# Fitting a Minibinder to a DUF3857 Domain-Containing Protein

How does a small helical protein recognize a surface where oily side chains, charged groups and an exposed strand backbone lie side by side? Nonpolar groups favor burial, while polar groups need new partners when they give up water. That is the problem posed by this site on a DUF3857 domain-containing protein from Flavobacteriaceae. All structures and binding effects here are computed, and none has been tested by experiment.

Target sequence: MRTLTITIIYLISLNVFSQKIKTQYFFINEKDSLIQKQESTKENKFQGYKIINEDRIIKEYIRSSKIDADDIEIDVFDSLSFTYNEKNDIIVTHSFIKNLNIIRTRKEFFKRNVDFDETKNRFIFIIPIKCNKYILRKVRPLISE

Starting binder: DDEIIIIIIILIIKIITIQKEIKKAYEEVEFPDDDDDNGKKLMEEILEDLGLIDQLKQTKFQLKIMIKLLNS

The predicted pose of the binder on its target:
Amino acid sequence: MRTLTITIIYLISLNVFSQKIKTQYFFINEKDSLIQKQESTKENKFQGYKIINEDRIIKEYIRSSKIDADDIEIDVFDSLSFTYNEKNDIIVTHSFIKNLNIIRTRKEFFKRNVDFDETKNRFIFIIPIKCNKYILRKVRPLISE
Amino acid sequence: DDEIIIIIIILIIKIITIQKEIKKAYEEVEFPDDDDDNGKKLMEEILEDLGLIDQLKQTKFQLKIMIKLLNS
Repeated sequence: MRTLTITIIYLISLNVFSQKIKTQYFFINEKDSLIQKQESTKENKFQGYKIINEDRIIKEYIRSSKIDADDIEIDVFDSLSFTYNEKNDIIVTHSFIKNLNIIRTRKEFFKRNVDFDETKNRFIFIIPIKCNKYILRKVRPLISE
Repeated sequence: DDEIIIIIIILIIKIITIQKEIKKAYEEVEFPDDDDDNGKKLMEEILEDLGLIDQLKQTKFQLKIMIKLLNS
């Protein structure tokens, strides 16, 4: 009886603490021309990133060259946009980030089909700076309908 | 009861271990803005993602329950 009671209390306590938001870490090479830093104007105070899907660029080139005659039109690049606030930034060492599960390339990022629902996911960009230090930057996806 | 006491000791050791991991993580972090609750909130969110916050809360809750059992 006592052992069963202890087991039940233990299982209940596990359920109370099991609900979490999953954090997605993405390595940002700001010198990558397909990762575009979007600067805010003073009017909008917008700071962000636009990450362009490489496969979409190839598809648009084929379309503009009229290789596929059935679907010739100018489309918007397939991309994902994120905003951030610099006040949320922290600076960490290499030893800190090696424990994280990091998406390291744009190809891997788009391949994973990341769920951009902010009620289920948090997004952190990892931006290298000098001397084995990194900026961890919390970002919010810009969702178009 | 000796079984309850052993479990309590194991839980205390686990709490100390988790607290050491959290302390080590903070030693590797710089907060660029010195009046900045936002950076500390992000750090707490990362520790939560690593499971350290939940593990600490769960272990403390289990310890509280086991102490109550010992005293009853």

The binder has 72 residues and three helices. Each step makes one or more substitutions in the running best, which at first is the starting binder.

## The connecting loop and the third helix

Step 1. What happens when the binder changes glutamate 30 to arginine, leucine 50 to tyrosine and lysine 57 to arginine?

Prediction: Computed binding goes down sharply, and the model cannot place the binder reliably. Glu30, in the loop after the first helix, had a backbone hydrogen bond and packing with target Ile91, plus a salt bridge to target Lys133. Leu50, in the second helix, only grazed target Leu100, and Lys57, in the third, had no lasting partner. Arg30 might repel that target lysine, but the three effects cannot be separated.

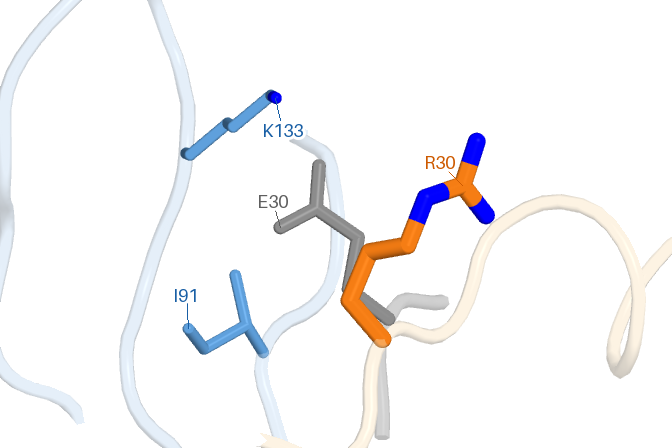
Glutamate 30 to arginine beside target Ile91 and Lys133, with the old side chain gray, the new one orange and target residues blue. Each close-up shows one of several predicted models, with close polar atoms joined by dashes; the text counts only contacts that most of the models share.

Step 2. What about phenylalanine 61 to leucine, in the third helix?

Prediction: Computed binding is essentially unchanged. The ring rested against target Ser13, whereas the smaller leucine finds no regular partner. Nearby contacts shift, with binder Gln62 moving from target Tyr10 to Leu11, which suggests a loosely seated helix.

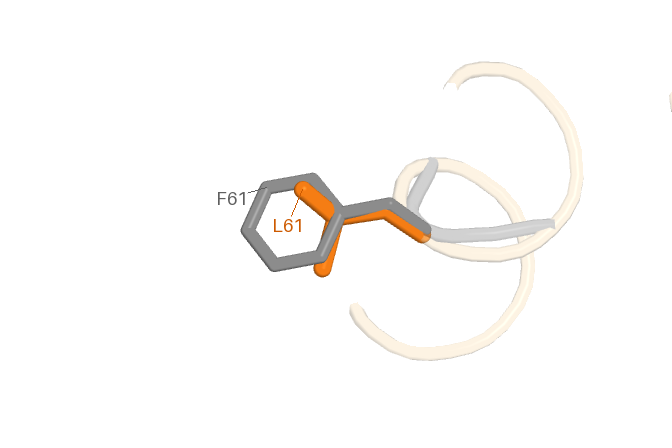
Phenylalanine 61 to leucine, with the old binder superimposed on the new pose and no target residue near enough to draw.

Step 3. How does methionine 66 to alanine fare, farther along that helix?

Prediction: Expected affinity stays about level. Met66 had no persistent contact, and alanine only brushes target Ile9. Binder Gln62 and Ile65 lose their packing on the target, apparently at little cost.

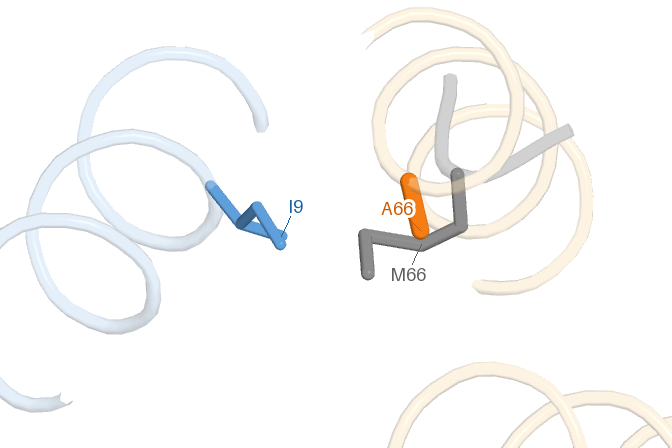
Methionine 66 to alanine, with target Ile9.

## The second helix

Step 4. What follows from leucine 42 to asparagine?

Prediction: The variant is a poorer predicted binder, with no dependable bound arrangement. Leu42 nestled against target Ile90, Ile124 and Lys138. Asparagine is similar in size but polar, and these largely nonpolar surroundings probably cannot replace the water its amide would give up.

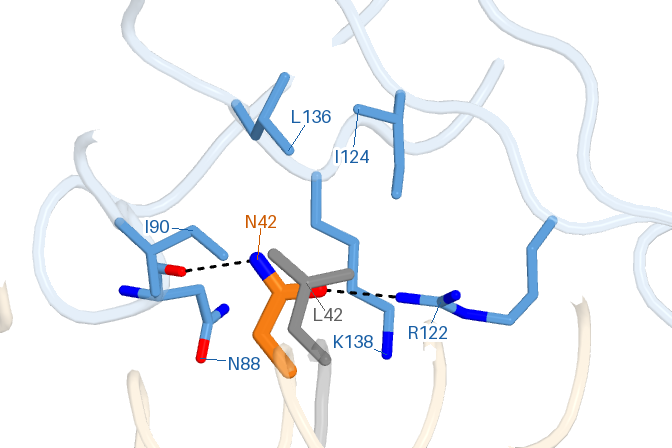
Leucine 42 to asparagine among target Asn88, Ile90, Arg122, Ile124, Leu136 and Lys138.

Step 5. And aspartate 49 to proline?

Prediction: This is expected to reduce affinity greatly, and the binder's placement becomes uncertain. Asp49 hydrogen-bonded to target Thr23 and Tyr25. Proline cannot reproduce those side-chain bonds and lacks the backbone NH that a helix uses, so it may also distort the binding surface. The running best is still the starting binder.

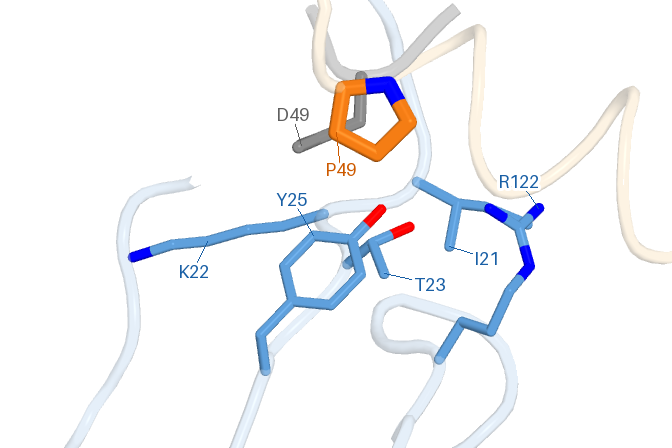
Aspartate 49 to proline near target Ile21, Lys22, Thr23, Tyr25 and Arg122.

## The first helix and the adjoining loop

Step 6. What comes of combining glutamate 3 to aspartate, glutamate 28 to glutamine and asparagine 38 to glycine?

Prediction: Computed binding goes up, and this becomes the running best. Position 3 has no regular contact before or after. At the end of the first helix, Gln28 keeps glutamate's hydrogen bonds to the backbone of target Thr93 and Phe96, and packs against target Ser95 instead of bonding to it. Gly38, in the second helix, gives up packing on target Asn88. A neutral amide may be easier to bury beside the target's Phe96 ring, but no single substitution can take the credit.

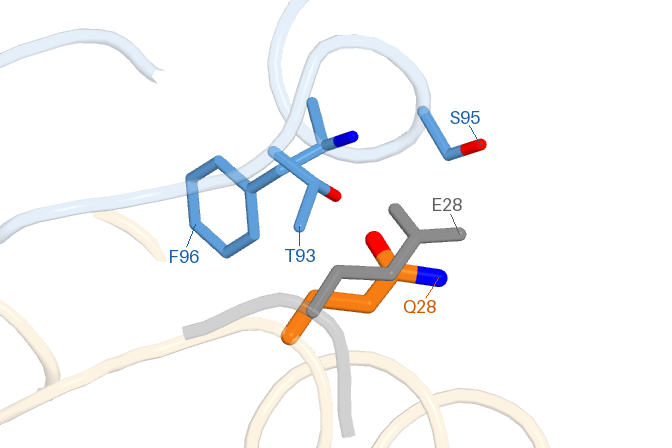
Glutamate 28 to glutamine, with target Thr93, Ser95 and Phe96.

Step 7. What does aspartate 33 to asparagine do in the loop?

Prediction: It is expected to enhance affinity and is carried forward. Asp33 had no settled partner, while Asn33 lies against target Lys87, and binder Pro32 gains packing on target Asp89 and Ile91. Removing a charge from this very acidic loop may let it settle near the target's own Glu86 and Asp89.

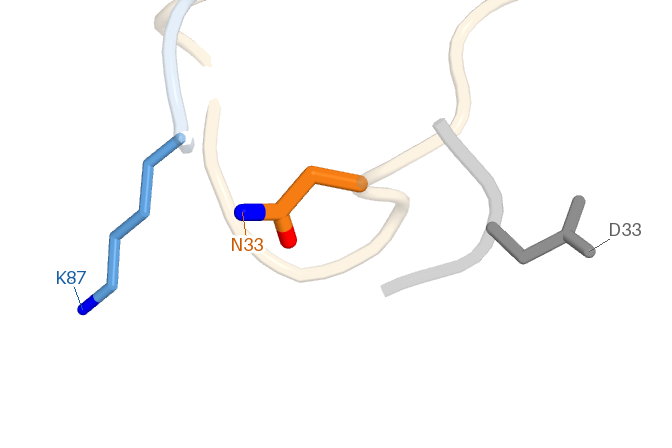
Aspartate 33 to asparagine beside target Lys87, with the old binder superimposed on the new pose.

Step 8. What is the effect of alanine 25 to leucine, in the first helix?

Prediction: The result is a better predicted binder and the new running best. Alanine scarcely reached target Phe96, whereas leucine packs against it, and binder Leu50 now meets target Asn99. The longer side chain probably buries more of the aromatic ring, which binder Val29, Met43 and Ile46 also touch.

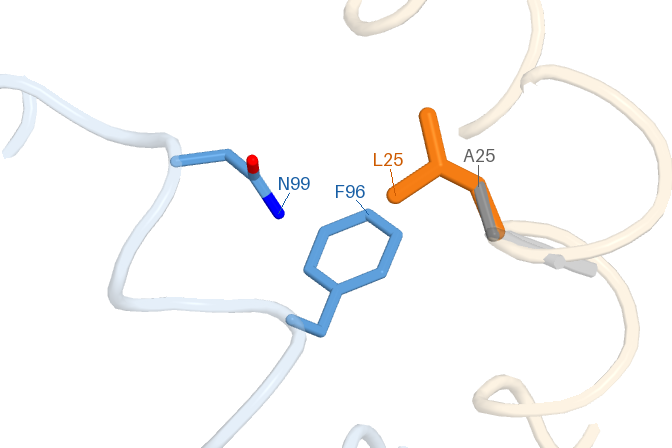
Alanine 25 to leucine, with target Phe96 and Asn99.

## Along the three helices

Step 9. How does the first helix respond to isoleucine 12 to lysine?

Prediction: Computed binding hardly moves. Neither side chain engages the target consistently, which may be why the added charge is tolerated. Binder Gln58 also slips off target Phe17.

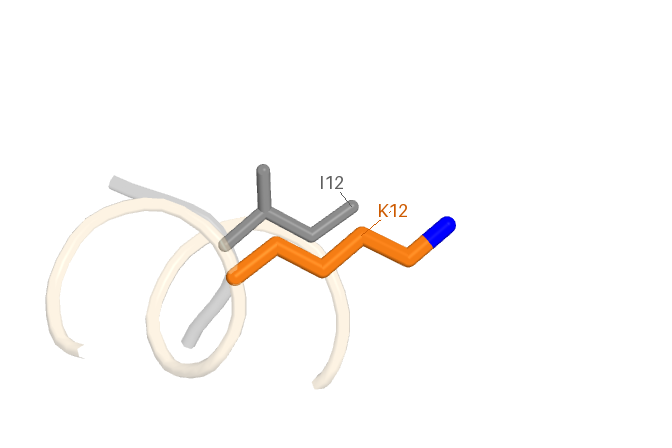
Isoleucine 12 to lysine, with no target residue within drawing range.

Step 10. What about lysine 60 to methionine, in the third helix?

Prediction: Predicted affinity is much the same. Neither residue has a lasting target contact, so the added nonpolar surface seems to have nothing on the target to cover.

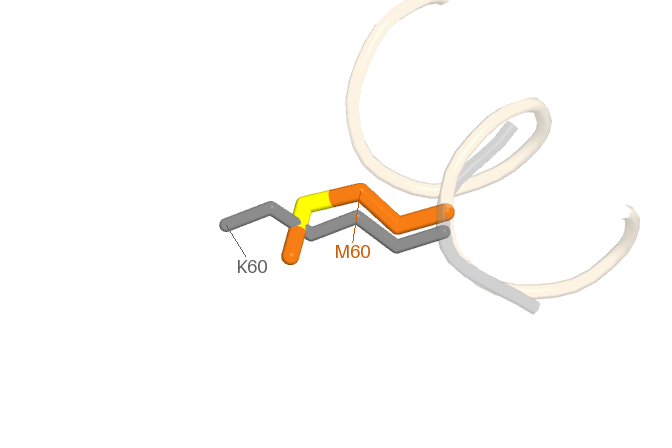
Lysine 60 to methionine, with no target residue close enough to show.

Step 11. Suppose we combine isoleucine 12 to lysine, aspartate 49 to serine and glutamine 55 to glutamate?

Prediction: Computed binding holds steady. Positions 12 and 55, in the first and third helices, stay clear of the target. Ser49 retains the hydrogen bond to target Tyr25 but loses aspartate's bond to Thr23 and its packing on both. The charge at 49 thus appears dispensable, and proline's effect may have come largely from its backbone.

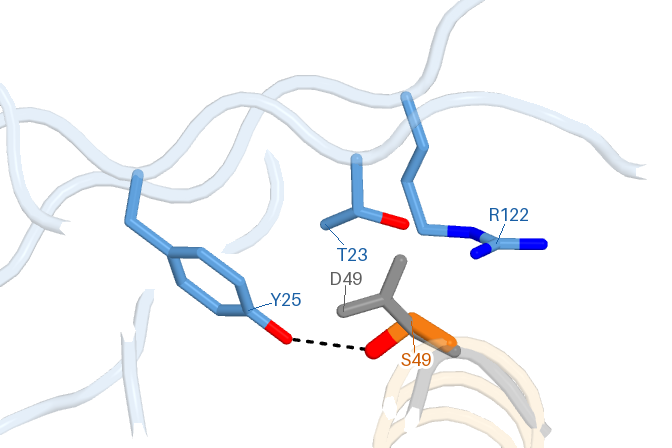
Aspartate 49 to serine, with target Thr23, Tyr25 and Arg122.

Step 12. What happens with leucine 69 to isoleucine, near the binder's C-terminus?

Prediction: No clear change in affinity is expected. Leucine skimmed target Thr5, while isoleucine makes a backbone hydrogen bond to target Arg2. Binder Gln58 loses touch with target Phe17. A bond between exposed chain ends may be worth little.

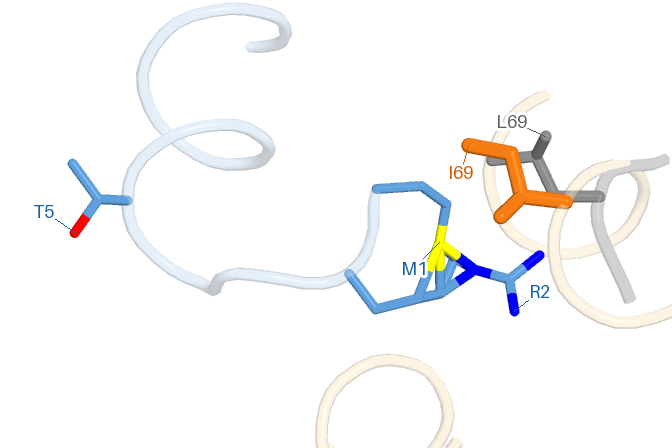
Leucine 69 to isoleucine near target Met1, Arg2 and Thr5.

Step 13. And leucine 63 to asparagine, also in the third helix?

Prediction: This is an equally good predicted binder, or nearly so. Neither residue keeps contact with the target. The same exchange lowered computed binding at position 42, so its cost seems to depend on what surrounds the leucine.

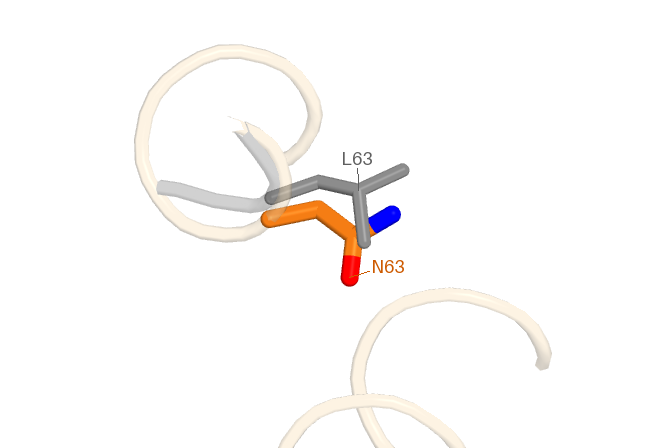
Leucine 63 to asparagine, with no target residue near enough to appear.

Step 14. What results from glutamine 28 to arginine?

Prediction: Computed binding goes down. Gln28 paired its backbone with target Thr93 and also hydrogen-bonded to the backbone of target Phe96. Arginine loses these links, although it still packs on target Ser95 and Phe96 and bonds to the serine. Glutamate and glutamine both offer a hydrogen-bond acceptor with the same reach, which the longer, donor-only arginine side chain probably cannot replace.

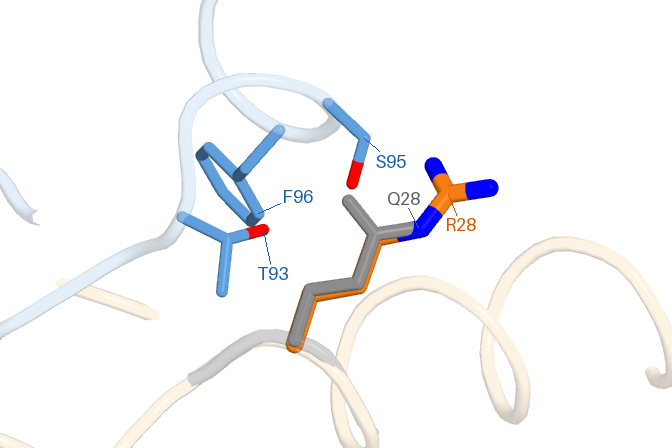
Glutamine 28 to arginine, with target Thr93, Ser95 and Phe96.

Step 15. How does methionine 66 to alanine behave in the current running best?

Prediction: Expected affinity is again about the same. Met66 now packs on target Ile9, and alanine gives up that contact, suggesting that it contributes little.

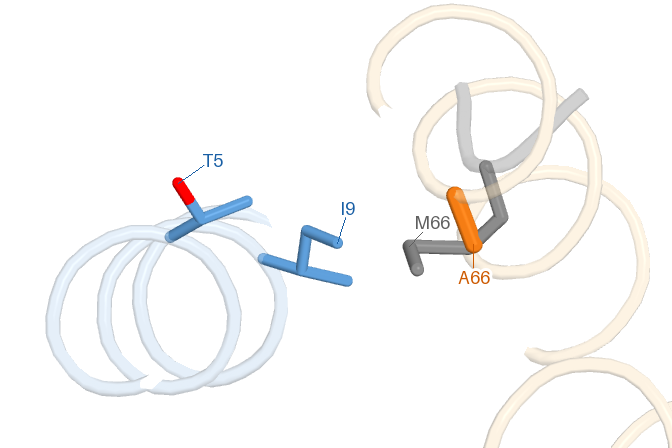
Methionine 66 to alanine near target Thr5 and Ile9.

Step 16. What about isoleucine 4 to threonine, early in the first helix?

Prediction: Computed binding shows no real shift. Threonine keeps the branched shape and adds a hydroxyl, but neither residue holds on to the target.

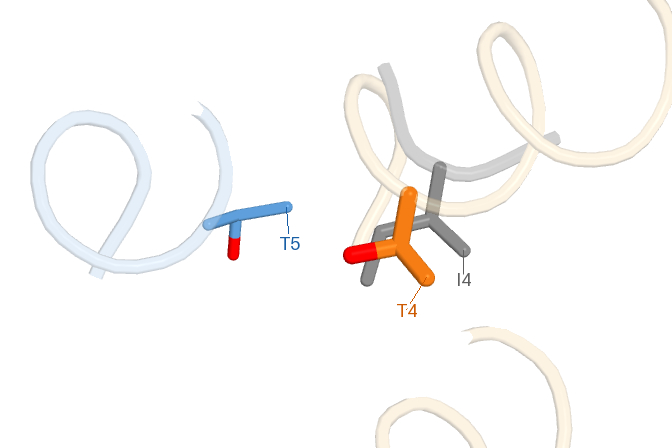
Isoleucine 4 to threonine, with target Thr5.

Step 17. What if isoleucine 4 to threonine joins aspartate 49 to serine and glutamine 55 to glutamate?

Prediction: The combination is a comparable predicted binder. Positions 4 and 55 still lack partners. Ser49 bonds to target Tyr25 and packs on Thr23, without aspartate's hydrogen bond to that threonine. Once more, a small polar side chain seems sufficient.

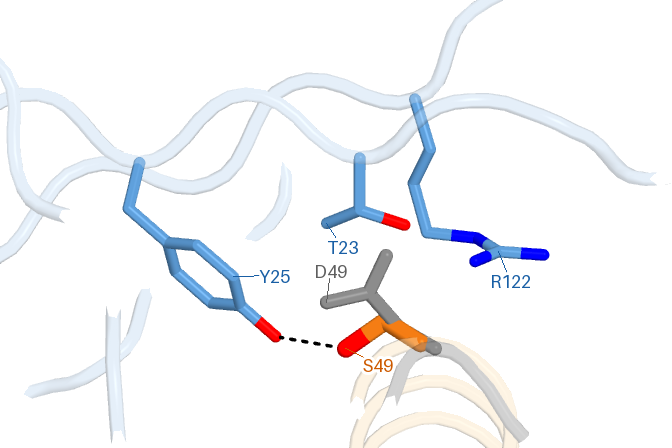
Aspartate 49 to serine beside target Thr23, Tyr25 and Arg122.

## Charged groups around the rim

Step 18. What does glutamate 48 to aspartate do in the second helix?

Prediction: Computed binding remains level. Glutamate only glanced off target Arg122, while aspartate forms a salt bridge and a backbone hydrogen bond with target Lys20. Binder Leu42 loses its packing on target Lys138. That loss, or competition from water, may offset the new ion pair.

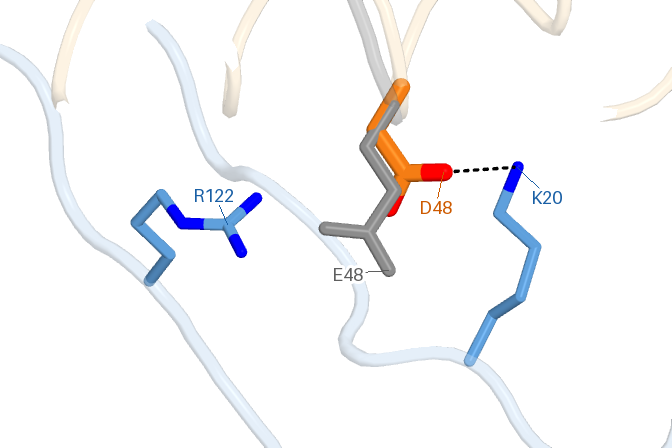
Glutamate 48 to aspartate, with target Lys20 and Arg122.

Step 19. And glutamate 30 to glutamine, back in the loop?

Prediction: Little change in affinity is expected. Glutamine loses the salt bridge to target Lys133 and the packing on target Ile91, but preserves the backbone hydrogen bond to that isoleucine. Losing this salt bridge is therefore unlikely, by itself, to explain step 1.

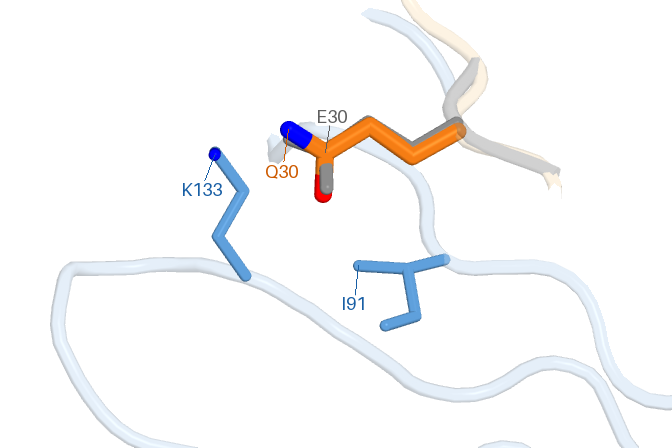
Glutamate 30 to glutamine, with target Ile91 and Lys133.

## What the target asks of a binder

The best design overall comes from step 8. It carries glutamate 3 to aspartate, alanine 25 to leucine, glutamate 28 to glutamine, aspartate 33 to asparagine and asparagine 38 to glycine. It is a far better predicted binder than the start, and its interface is modeled with confidence.

Final binder: DDDIIIIIIILIIKIITIQKEIKKLYEQVEFPNDDDDGGKKLMEEILEDLGLIDQLKQTKFQLKIMIKLLNS

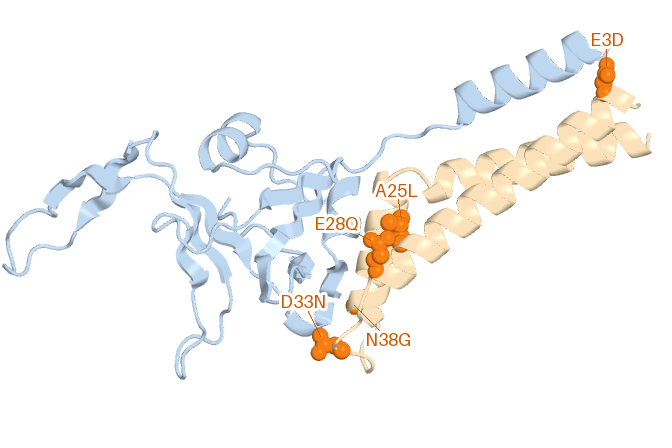
The whole final complex, with the target pale blue, the binder pale orange and side chains that differ from the start as orange spheres.

The predictions favor nonpolar side chains over the target's hydrophobic patch: binder Leu25 against target Phe96, and binder Leu42 against target Ile90, Ile124 and Leu136. Binder Val29, Phe31, Met43 and Ile46 complete this packing, though they were never varied.

Beside that patch, the predictions favor backbone pairing of binder positions 28 and 30 with target Thr93 and Ile91, with glutamine at 28 and neutral asparagine at 33 against target Lys87. Binder position 49 accepts aspartate or serine, both able to bond to target Tyr25. The salt bridges gained or lost at binder positions 48 and 30 change computed binding little, as do the single substitutions in the third helix.

The choices to avoid, by these predictions, are polar asparagine at binder position 42, proline at 49, arginine at 28, and the combination of Arg30, Tyr50 and Arg57.